# Nanobody variants against a Rha family transcriptional regulator

Target, a Rha family transcriptional regulator (possibly one domain of it): MKNPFEKLVEHFGSQNATAAALGVKQGTVSGWVRGVHGMAAEVAMRAEIVTNGEIKARDLRPSIPGHAA

Starting nanobody, numbered sequentially like the target: QVQLQESGGGTVQPGGSLKLSCSAAPEIASRIVNVGWFRQAPGQEREFVAGIFTLTGGTYYADSVKGRFTISRDNAMNAVYLQMNSVKAEDTAVYYCAALRRYGNTLRASSYAYWGQGTQVTVSS

Modelled complex:
């Protein structure tokens, strides 16, 4: 299975498109994919919205309650 | 059926500038998450040019136009623009605006639910 950051980039088609969708710099997305930076909770929640729930915020940032309904 | 409308196409000299507009019908404007510009030259497949996300205002470009074209929007007008500067012969194409209803692969034309009819841009001396 691809890691969740790689799935995120694949969802939009490129790192630049992913950065634009989430309101961050392309270099930030590259850092997530390479594992040199973590994703902020706010951004992880936005990522769940912009992937139509397909990628969960908790999978991108495990400290977020992913099963709170 | 006309849910997106392009305008602003025409003939422009190499090195010149042209501004394209795309307006969305009110009934779809609230459902659009991304607007993209695509272009198609004769004998070529439709290719991605530039895109903008409505939530963040974030923009991104194909490498072939980066630094020369700028995508922007006017939230009050439900309009998206493509400013084409330093145009080259290779920019000659029919330009289409397209809109995503759902987030997805922005580089793939099949992802887009709504399409304009296209506007011709011709770069010639």

Every structure and every shift in binding described here comes from computation, not from measurement.

## CDR3 and CDR2 around target F12 and G13

Problem: The starting design is the first reference. Its CDR3 residue L107 rests against target G13. Should L107->N be considered a predicted gain-of-binding variant?

Solution: Yes, it is predicted to gain binding, and it becomes the reference. N107 only grazes target G13 and S14, while binder F53 gains contact with target A17. A polar amide may suit this loop, which offers leucine little hydrophobic surface.

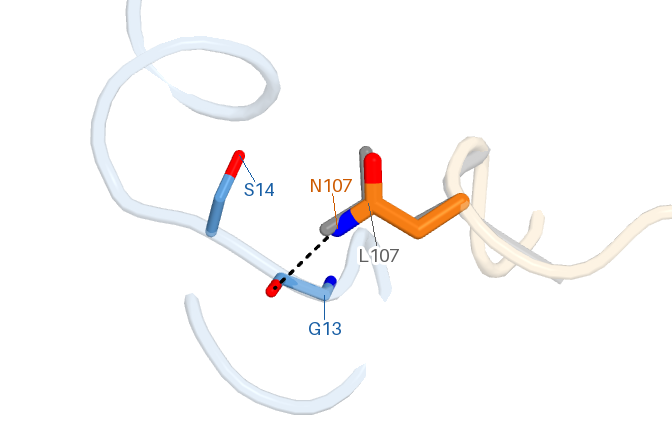
L107->N beside target G13 and S14, with the old side chain gray, the new one orange and target residues blue. These views use one predicted model apiece and draw its polar contacts as dashes; the text goes by what most predictions agree on, which may be fewer bonds.

Problem: Binder F53, in CDR2, lies against target F12, A17, A20 and A21. Is predicted binding preserved, improved or reduced following F53->Y?

Solution: Reduced, so the reference stands. Y53 keeps the alanines but loses target F12. Binder L55, T56 and Y103 also lose their contacts with target R46, L22 and N52, respectively. The added hydroxyl may be hard to accommodate among the present neighbors.

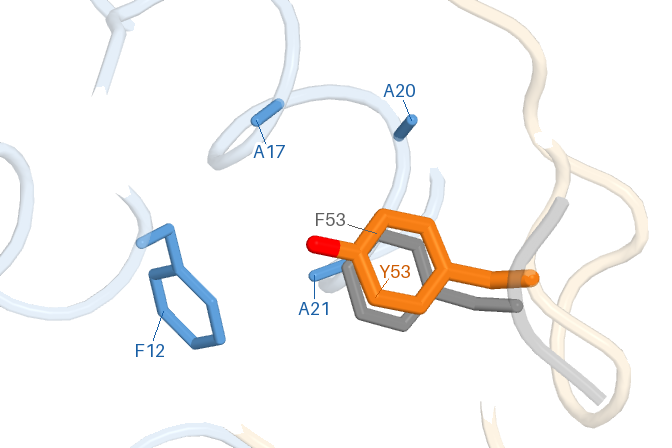
F53->Y with target F12, A17, A20 and A21.

Problem: Binder F53 covers target F12 and the alanines, G104 skims target H11 and F12, and N105 touches F12 and pairs backbones with H11. Rate F53->V, G104->Y and N105->V together: predicted to help, hurt or be neutral?

Solution: They hurt badly, and no reliable bound arrangement emerges. Losing a ring in CDR2 while crowding CDR3 could explain it, but no single change can be blamed.

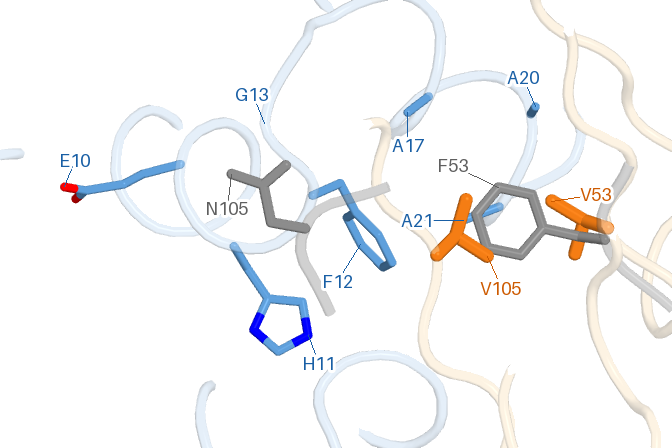
N105->V and F53->V, laid onto the reference's pose, with target H11, F12, A17, A20 and A21.

Problem: F53->I replaces the ring against target F12 and the alanines, and R102->H replaces a CDR3 arginine that brushes target N52. Is this a predicted gain-of-binding variant?

Solution: No, it loses a great deal of predicted binding, and its placement is uncertain. Isoleucine may cover the patch less well than a flat ring, though the arginine's loss could also contribute.

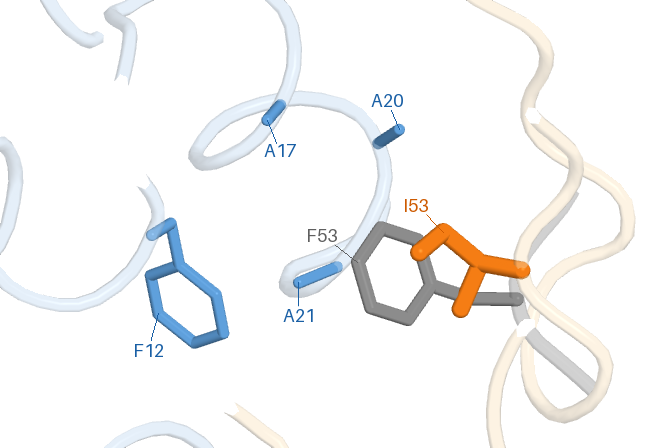
F53->I with target F12, A17, A20 and A21.

Problem: Binder G104 makes only glancing contact with target H11 and F12. Does G104->K preserve, improve or reduce modelled binding?

Solution: It reduces it. Lysine adds no firm contact, and binder L55, T56 and Y103 slip from target R46, L22 and N52, respectively. Glycine permits backbone angles that other residues resist, which may help shape this turn.

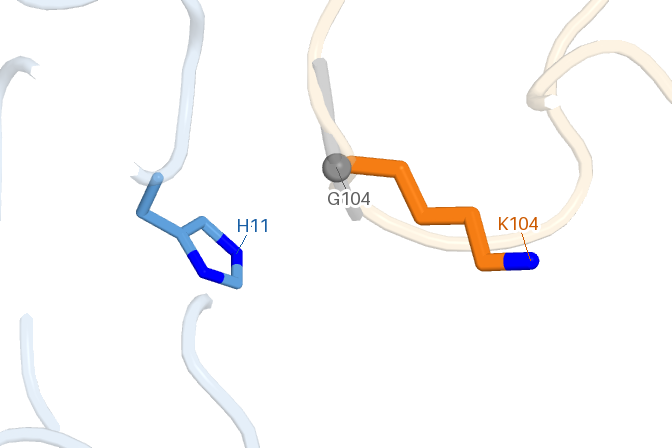
G104->K beside target H11.

## The CDR loops along the target's helices

Problem: Binder L55 touches target R46, Y60 lies along target N16, A17 and A20, and N105 meets target H11 and F12. How do L55->F, Y60->M and N105->W rate in prediction: helpful, harmful or neutral?

Solution: Very harmful, with no dependable model of the complex. The new rings may not fit, or the tyrosine may be missed. This variant cannot tell those causes apart.

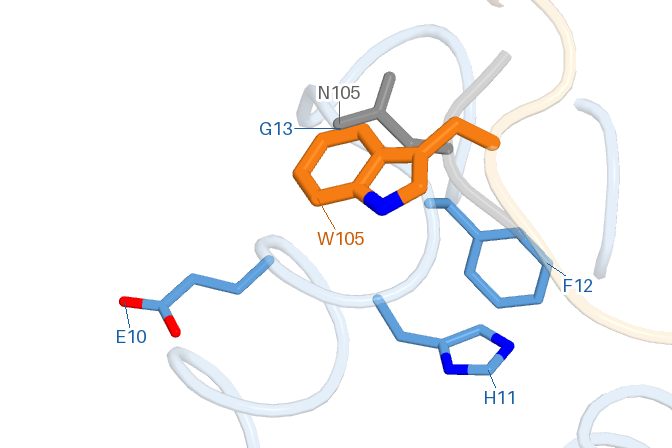
N105->W with target E10, H11, F12 and G13.

Problem: Binder I32, in CDR1, has no lasting target contact. T56 hydrogen-bonds to the backbone of target A20 and touches L22 and G23, while T106 hydrogen-bonds to the backbone of target F12 and touches A17. Should I32->L, T56->G and T106->V count as a predicted gain?

Solution: No, predicted binding falls steeply, and the nanobody finds no convincing position. Both threonines lose their hydroxyls, which plausibly weakens the hold of both loops.

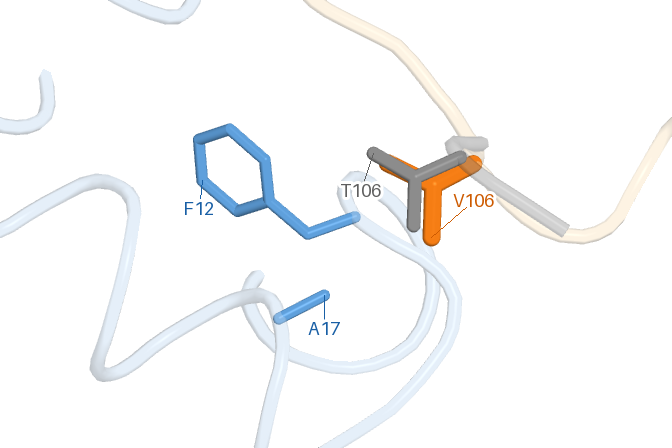
T106->V with target F12 and A17.

Problem: Binder Y103 sits against target F12 and V50, and its backbone hydrogen-bonds to target H11 and N52. F53 also meets target F12, along with the alanines, and L55 meets target R46. Is computed binding preserved, improved or reduced following F53->V, L55->W and Y103->L?

Solution: Greatly reduced, and the docking is unreliable. All the replacements are hydrophobic, which suggests that hydrophobicity without the matching shape is not enough here.

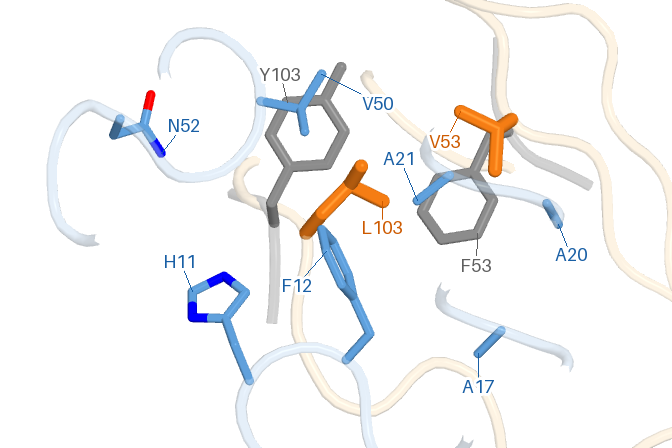
Y103->L and F53->V with target H11, F12, A17, A20, A21, V50 and N52.

Problem: Binder R102 only just reaches target N52. Rate R102->H alone: is it expected to help, hurt or be neutral?

Solution: It hurts. H102 has no stable target contact, binder Y103 loses its backbone bond to target N52, and N105 leaves target F12. Arginine may therefore support the loop's position. The drop is milder than with F53->I included, suggesting that the isoleucine adds harm.

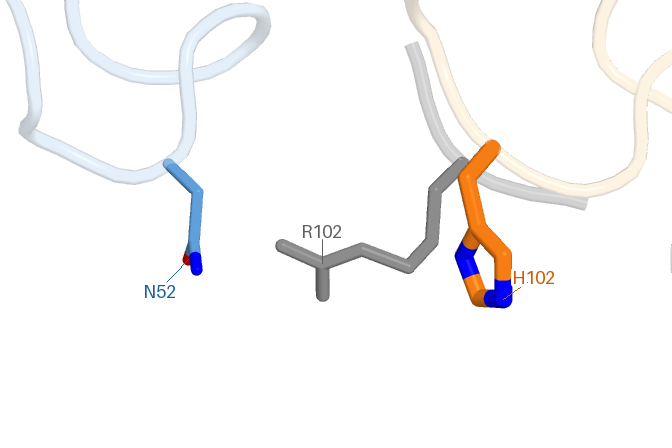
R102->H near target N52.

## CDR2 at the alanine patch, and its CDR3 neighbors

Problem: Binder Y60 stretches across target N16, A17 and A20. Does Y60->M alone make a predicted gain-of-binding variant?

Solution: No, the predicted loss is large. M60 keeps target A17 and A20 but misses N16. Binder F53 loses target A17, and T106 loses its hydrogen bonds to target F12. The rigid ring probably braces both loops in a way flexible methionine cannot.

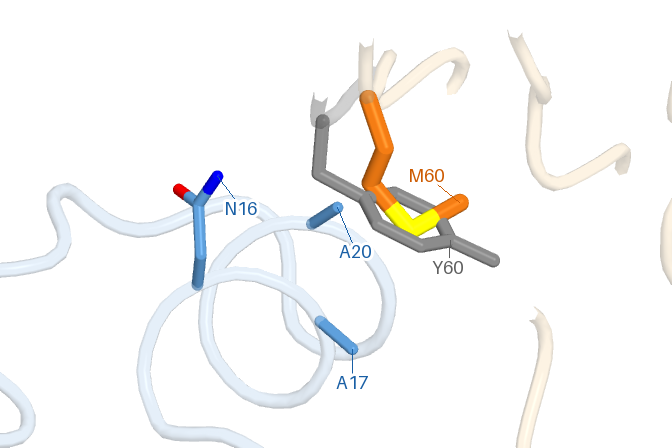
Y60->M with target N16, A17 and A20.

Problem: Binder T56 bonds to the backbone of target A20 and rests on L22 and G23. With T56->G alone, is predicted binding preserved, improved or reduced?

Solution: Sharply reduced, with no trustworthy bound structure. Glycine removes the hydroxyl and the packing surface together and may loosen CDR2, so this does not show that the hydrogen bond itself is essential.

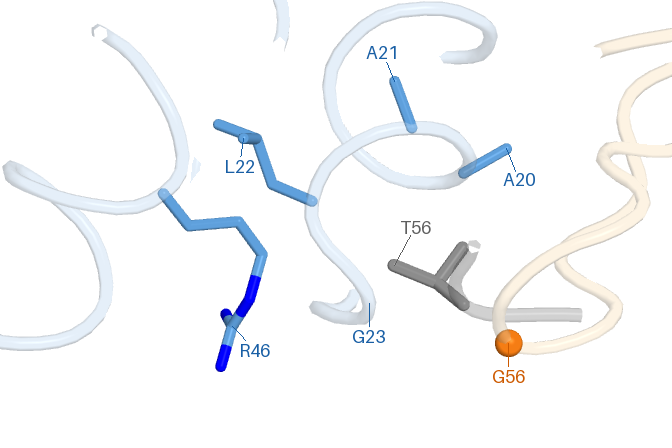
T56->G with target A20, A21, L22, G23 and R46.

Problem: Binder F53 covers target F12 and the alanines, R102 brushes target N52, and G104 skims target H11 and F12. Rate the predicted effect of F53->W, R102->Y and G104->R: helps, hurts or neutral?

Solution: It hurts severely. W53 contacts target F12, A20 and A21 and hydrogen-bonds to the backbone of A17. However, Y102 holds no contact, R104 only grazes the target, and binder L55 and Y103 lose target R46 and N52, respectively. The new bond may be outweighed by disturbance at 102 and 104, where single changes also fare poorly.

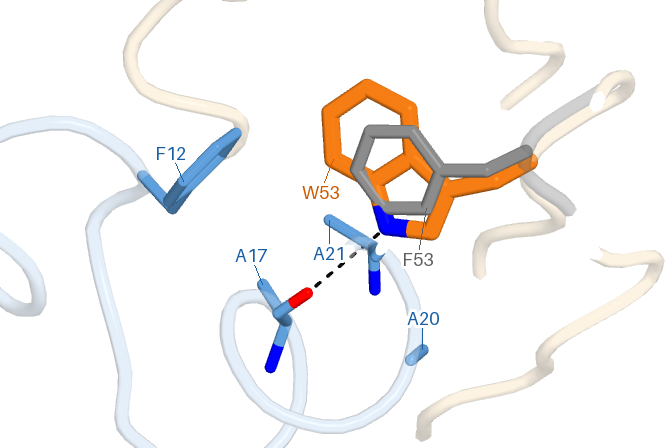
F53->W with target F12, A17, A20 and A21.

Problem: Binder T59 lightly touches target A20, R102 lightly touches target N52, and T106 bonds to target F12 and contacts A17. Should T59->D, R102->G and T106->S be considered a predicted gain?

Solution: No, modelled binding drops heavily, and the complex is left uncertain. Serine retains a hydroxyl, but the lost methyl, the missing arginine or a new charge near the alanines could each be responsible.

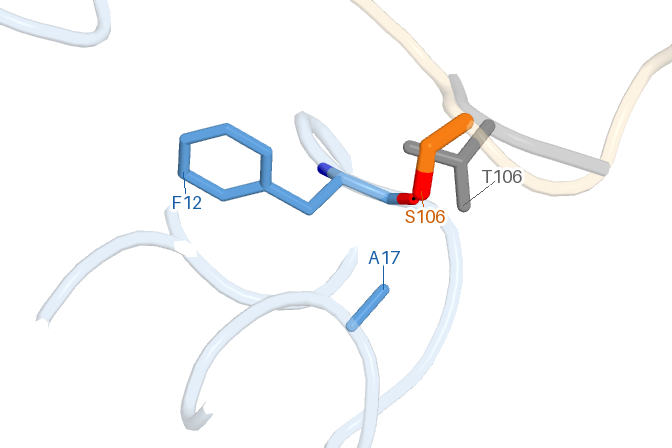
T106->S with target F12 and A17.

Problem: Binder G58 sits at the fringe of target A20, and Y60 spans target N16, A17 and A20. Do G58->S and Y60->Q preserve, improve or reduce expected binding?

Solution: They reduce it greatly, leaving no credible placement. The result fits a need for the ring at 60, as methionine suggests, although serine could also strain the loop.

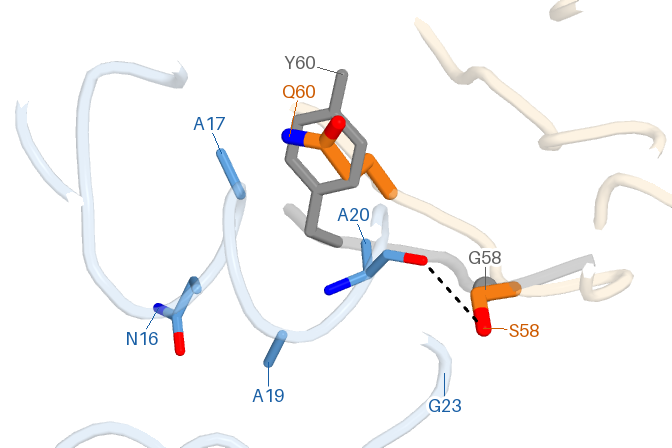
Y60->Q and G58->S with target N16, A17, A19, A20 and G23.

## The surface around target V50 and L22

Problem: Binder F53 and Y103 share target F12, Y103 also meets target H11, V50 and N52, and R102 brushes N52. Are F53->G, R102->S and Y103->E predicted to help, hurt or be neutral?

Solution: They hurt greatly, and the binding geometry is unresolved. Stripping away both rings and putting a carboxylate near hydrophobic residues is probably costly, though the effects are inseparable.

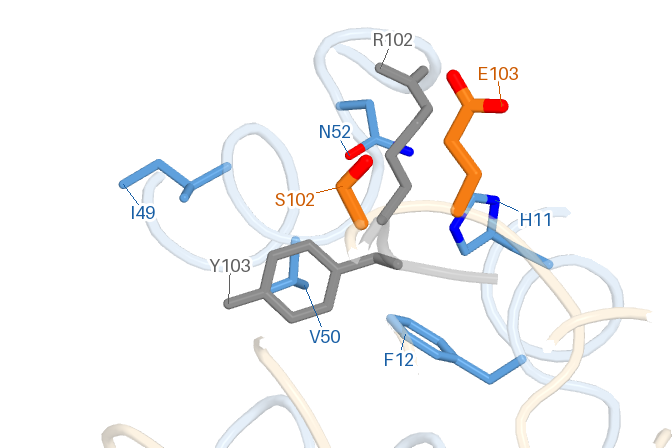
Y103->E and R102->S, laid onto the reference's pose, with target H11, F12, I49, V50 and N52.

Problem: Binder F53 lies on target F12 and the alanines, and Y103 on target F12 and V50. Is F53->L with Y103->W a predicted gain-of-binding variant?

Solution: No, it loses much of its predicted binding and has no well-defined position. Tryptophan may be too bulky here, or leucine may be a poor substitute for the ring.

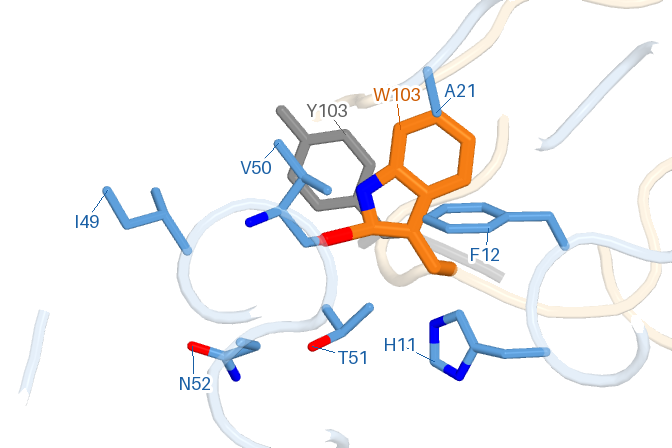
Y103->W with target H11, F12, V50 and N52.

Problem: Binder F53 contacts target F12 and the alanines, while Y103 contacts target F12 and V50 and bonds through its backbone to H11 and N52. Is predicted binding preserved, improved or reduced following F53->Y and Y103->T?

Solution: Improved, and this variant becomes the reference. T103 keeps the packing and the backbone bond to target H11, and adds side-chain hydrogen bonds to H11 and the backbone of V50. Y53 touches only target A20 and A21, binder N105 moves from target F12 to G13, and T106 leaves target A17.

Because F53->Y alone is unfavorable, Y103->T is what turns the result around. Its short side chain probably places a hydroxyl where tyrosine cannot, and it may make room for Y53. Its effect alongside F53 is untested.

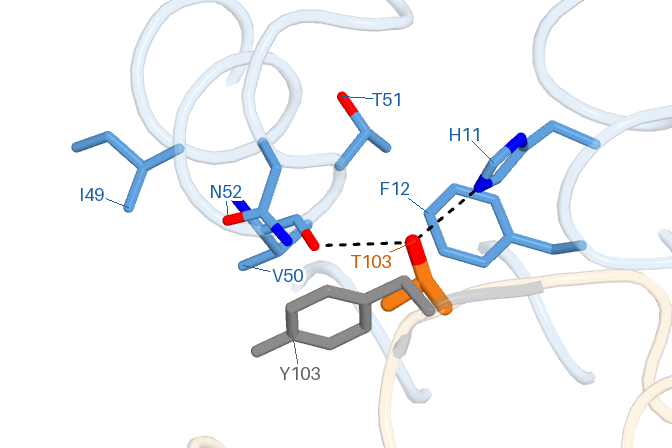
Y103->T with target H11, F12, V50 and N52.

Problem: Binder I32 and V35, in CDR1, have no persistent target contact. T56 bonds to the backbone of target A20 and touches L22 and G23. Rate I32->L, V35->Y and T56->L: predicted to help, hurt or be neutral?

Solution: They help, and all are carried forward. L56 gives up the hydrogen bond and nestles against target L22 and R46, while Y53 gains target A17. Unlike glycine, leucine offers hydrophobic surface that may repay the lost bond. L32 and Y35 still make no steady contact, but could act indirectly, so the credit cannot be assigned.

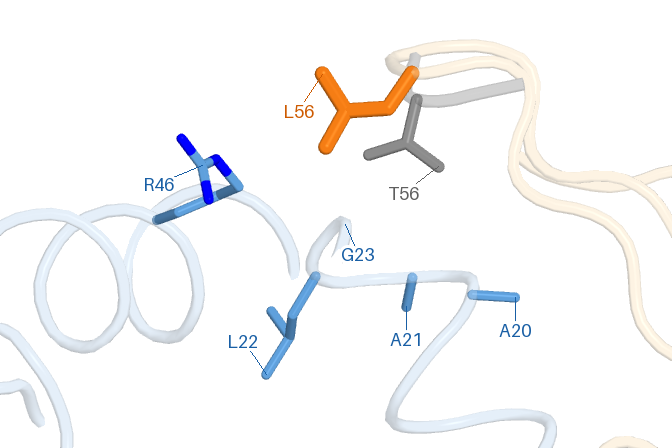
T56->L with target A20, A21, L22, G23 and R46.

## What this target wants

The best design combines I32->L, V35->Y, F53->Y, T56->L, Y103->T and L107->N. It is predicted to bind far better than the start, with a confidently modelled interface.

Final nanobody: QVQLQESGGGTVQPGGSLKLSCSAAPEIASRLVNYGWFRQAPGQEREFVAGIYTLLGGTYYADSVKGRFTISRDNAMNAVYLQMNSVKAEDTAVYYCAALRRTGNTNRASSYAYWGQGTQVTVSS

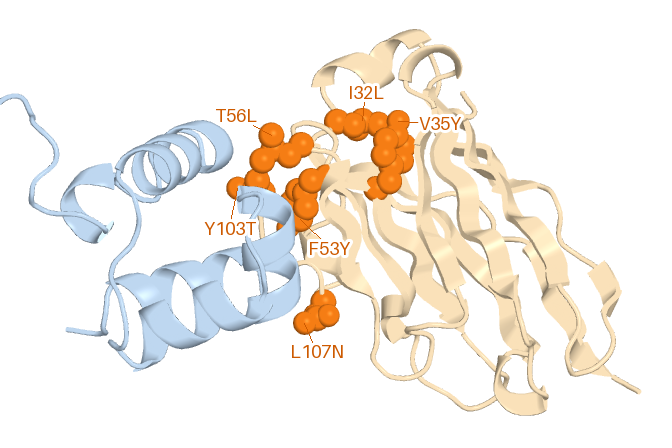
The final complex, with the target pale blue, the binder pale orange and side chains that differ from the start as orange spheres.

In CDR2, the predictions favor aromatic rings over the target's alanines. Binder Y60 covers target N16, A17 and A20, and Y53, favored in company with T103, covers target A17, A20 and A21. Position 56 appears to need a side chain that reaches target L22, and the best design uses leucine, which also meets target R46.

In CDR3, they favor small polar residues and backbone pairing. Binder T103 hydrogen-bonds to target H11 and V50 while touching F12. N105 and T106 pair backbones with target H11 and F12, respectively, and in the final model N107 bonds to the backbone of target G13.

The predictions argue against losing the ring at binder position 60, placing glycine at 56, or replacing R102 or G104, even though those two hardly contact the target. Nonaromatic residues at 53 appear only in poorly performing combinations, so they are doubtful choices on less direct evidence.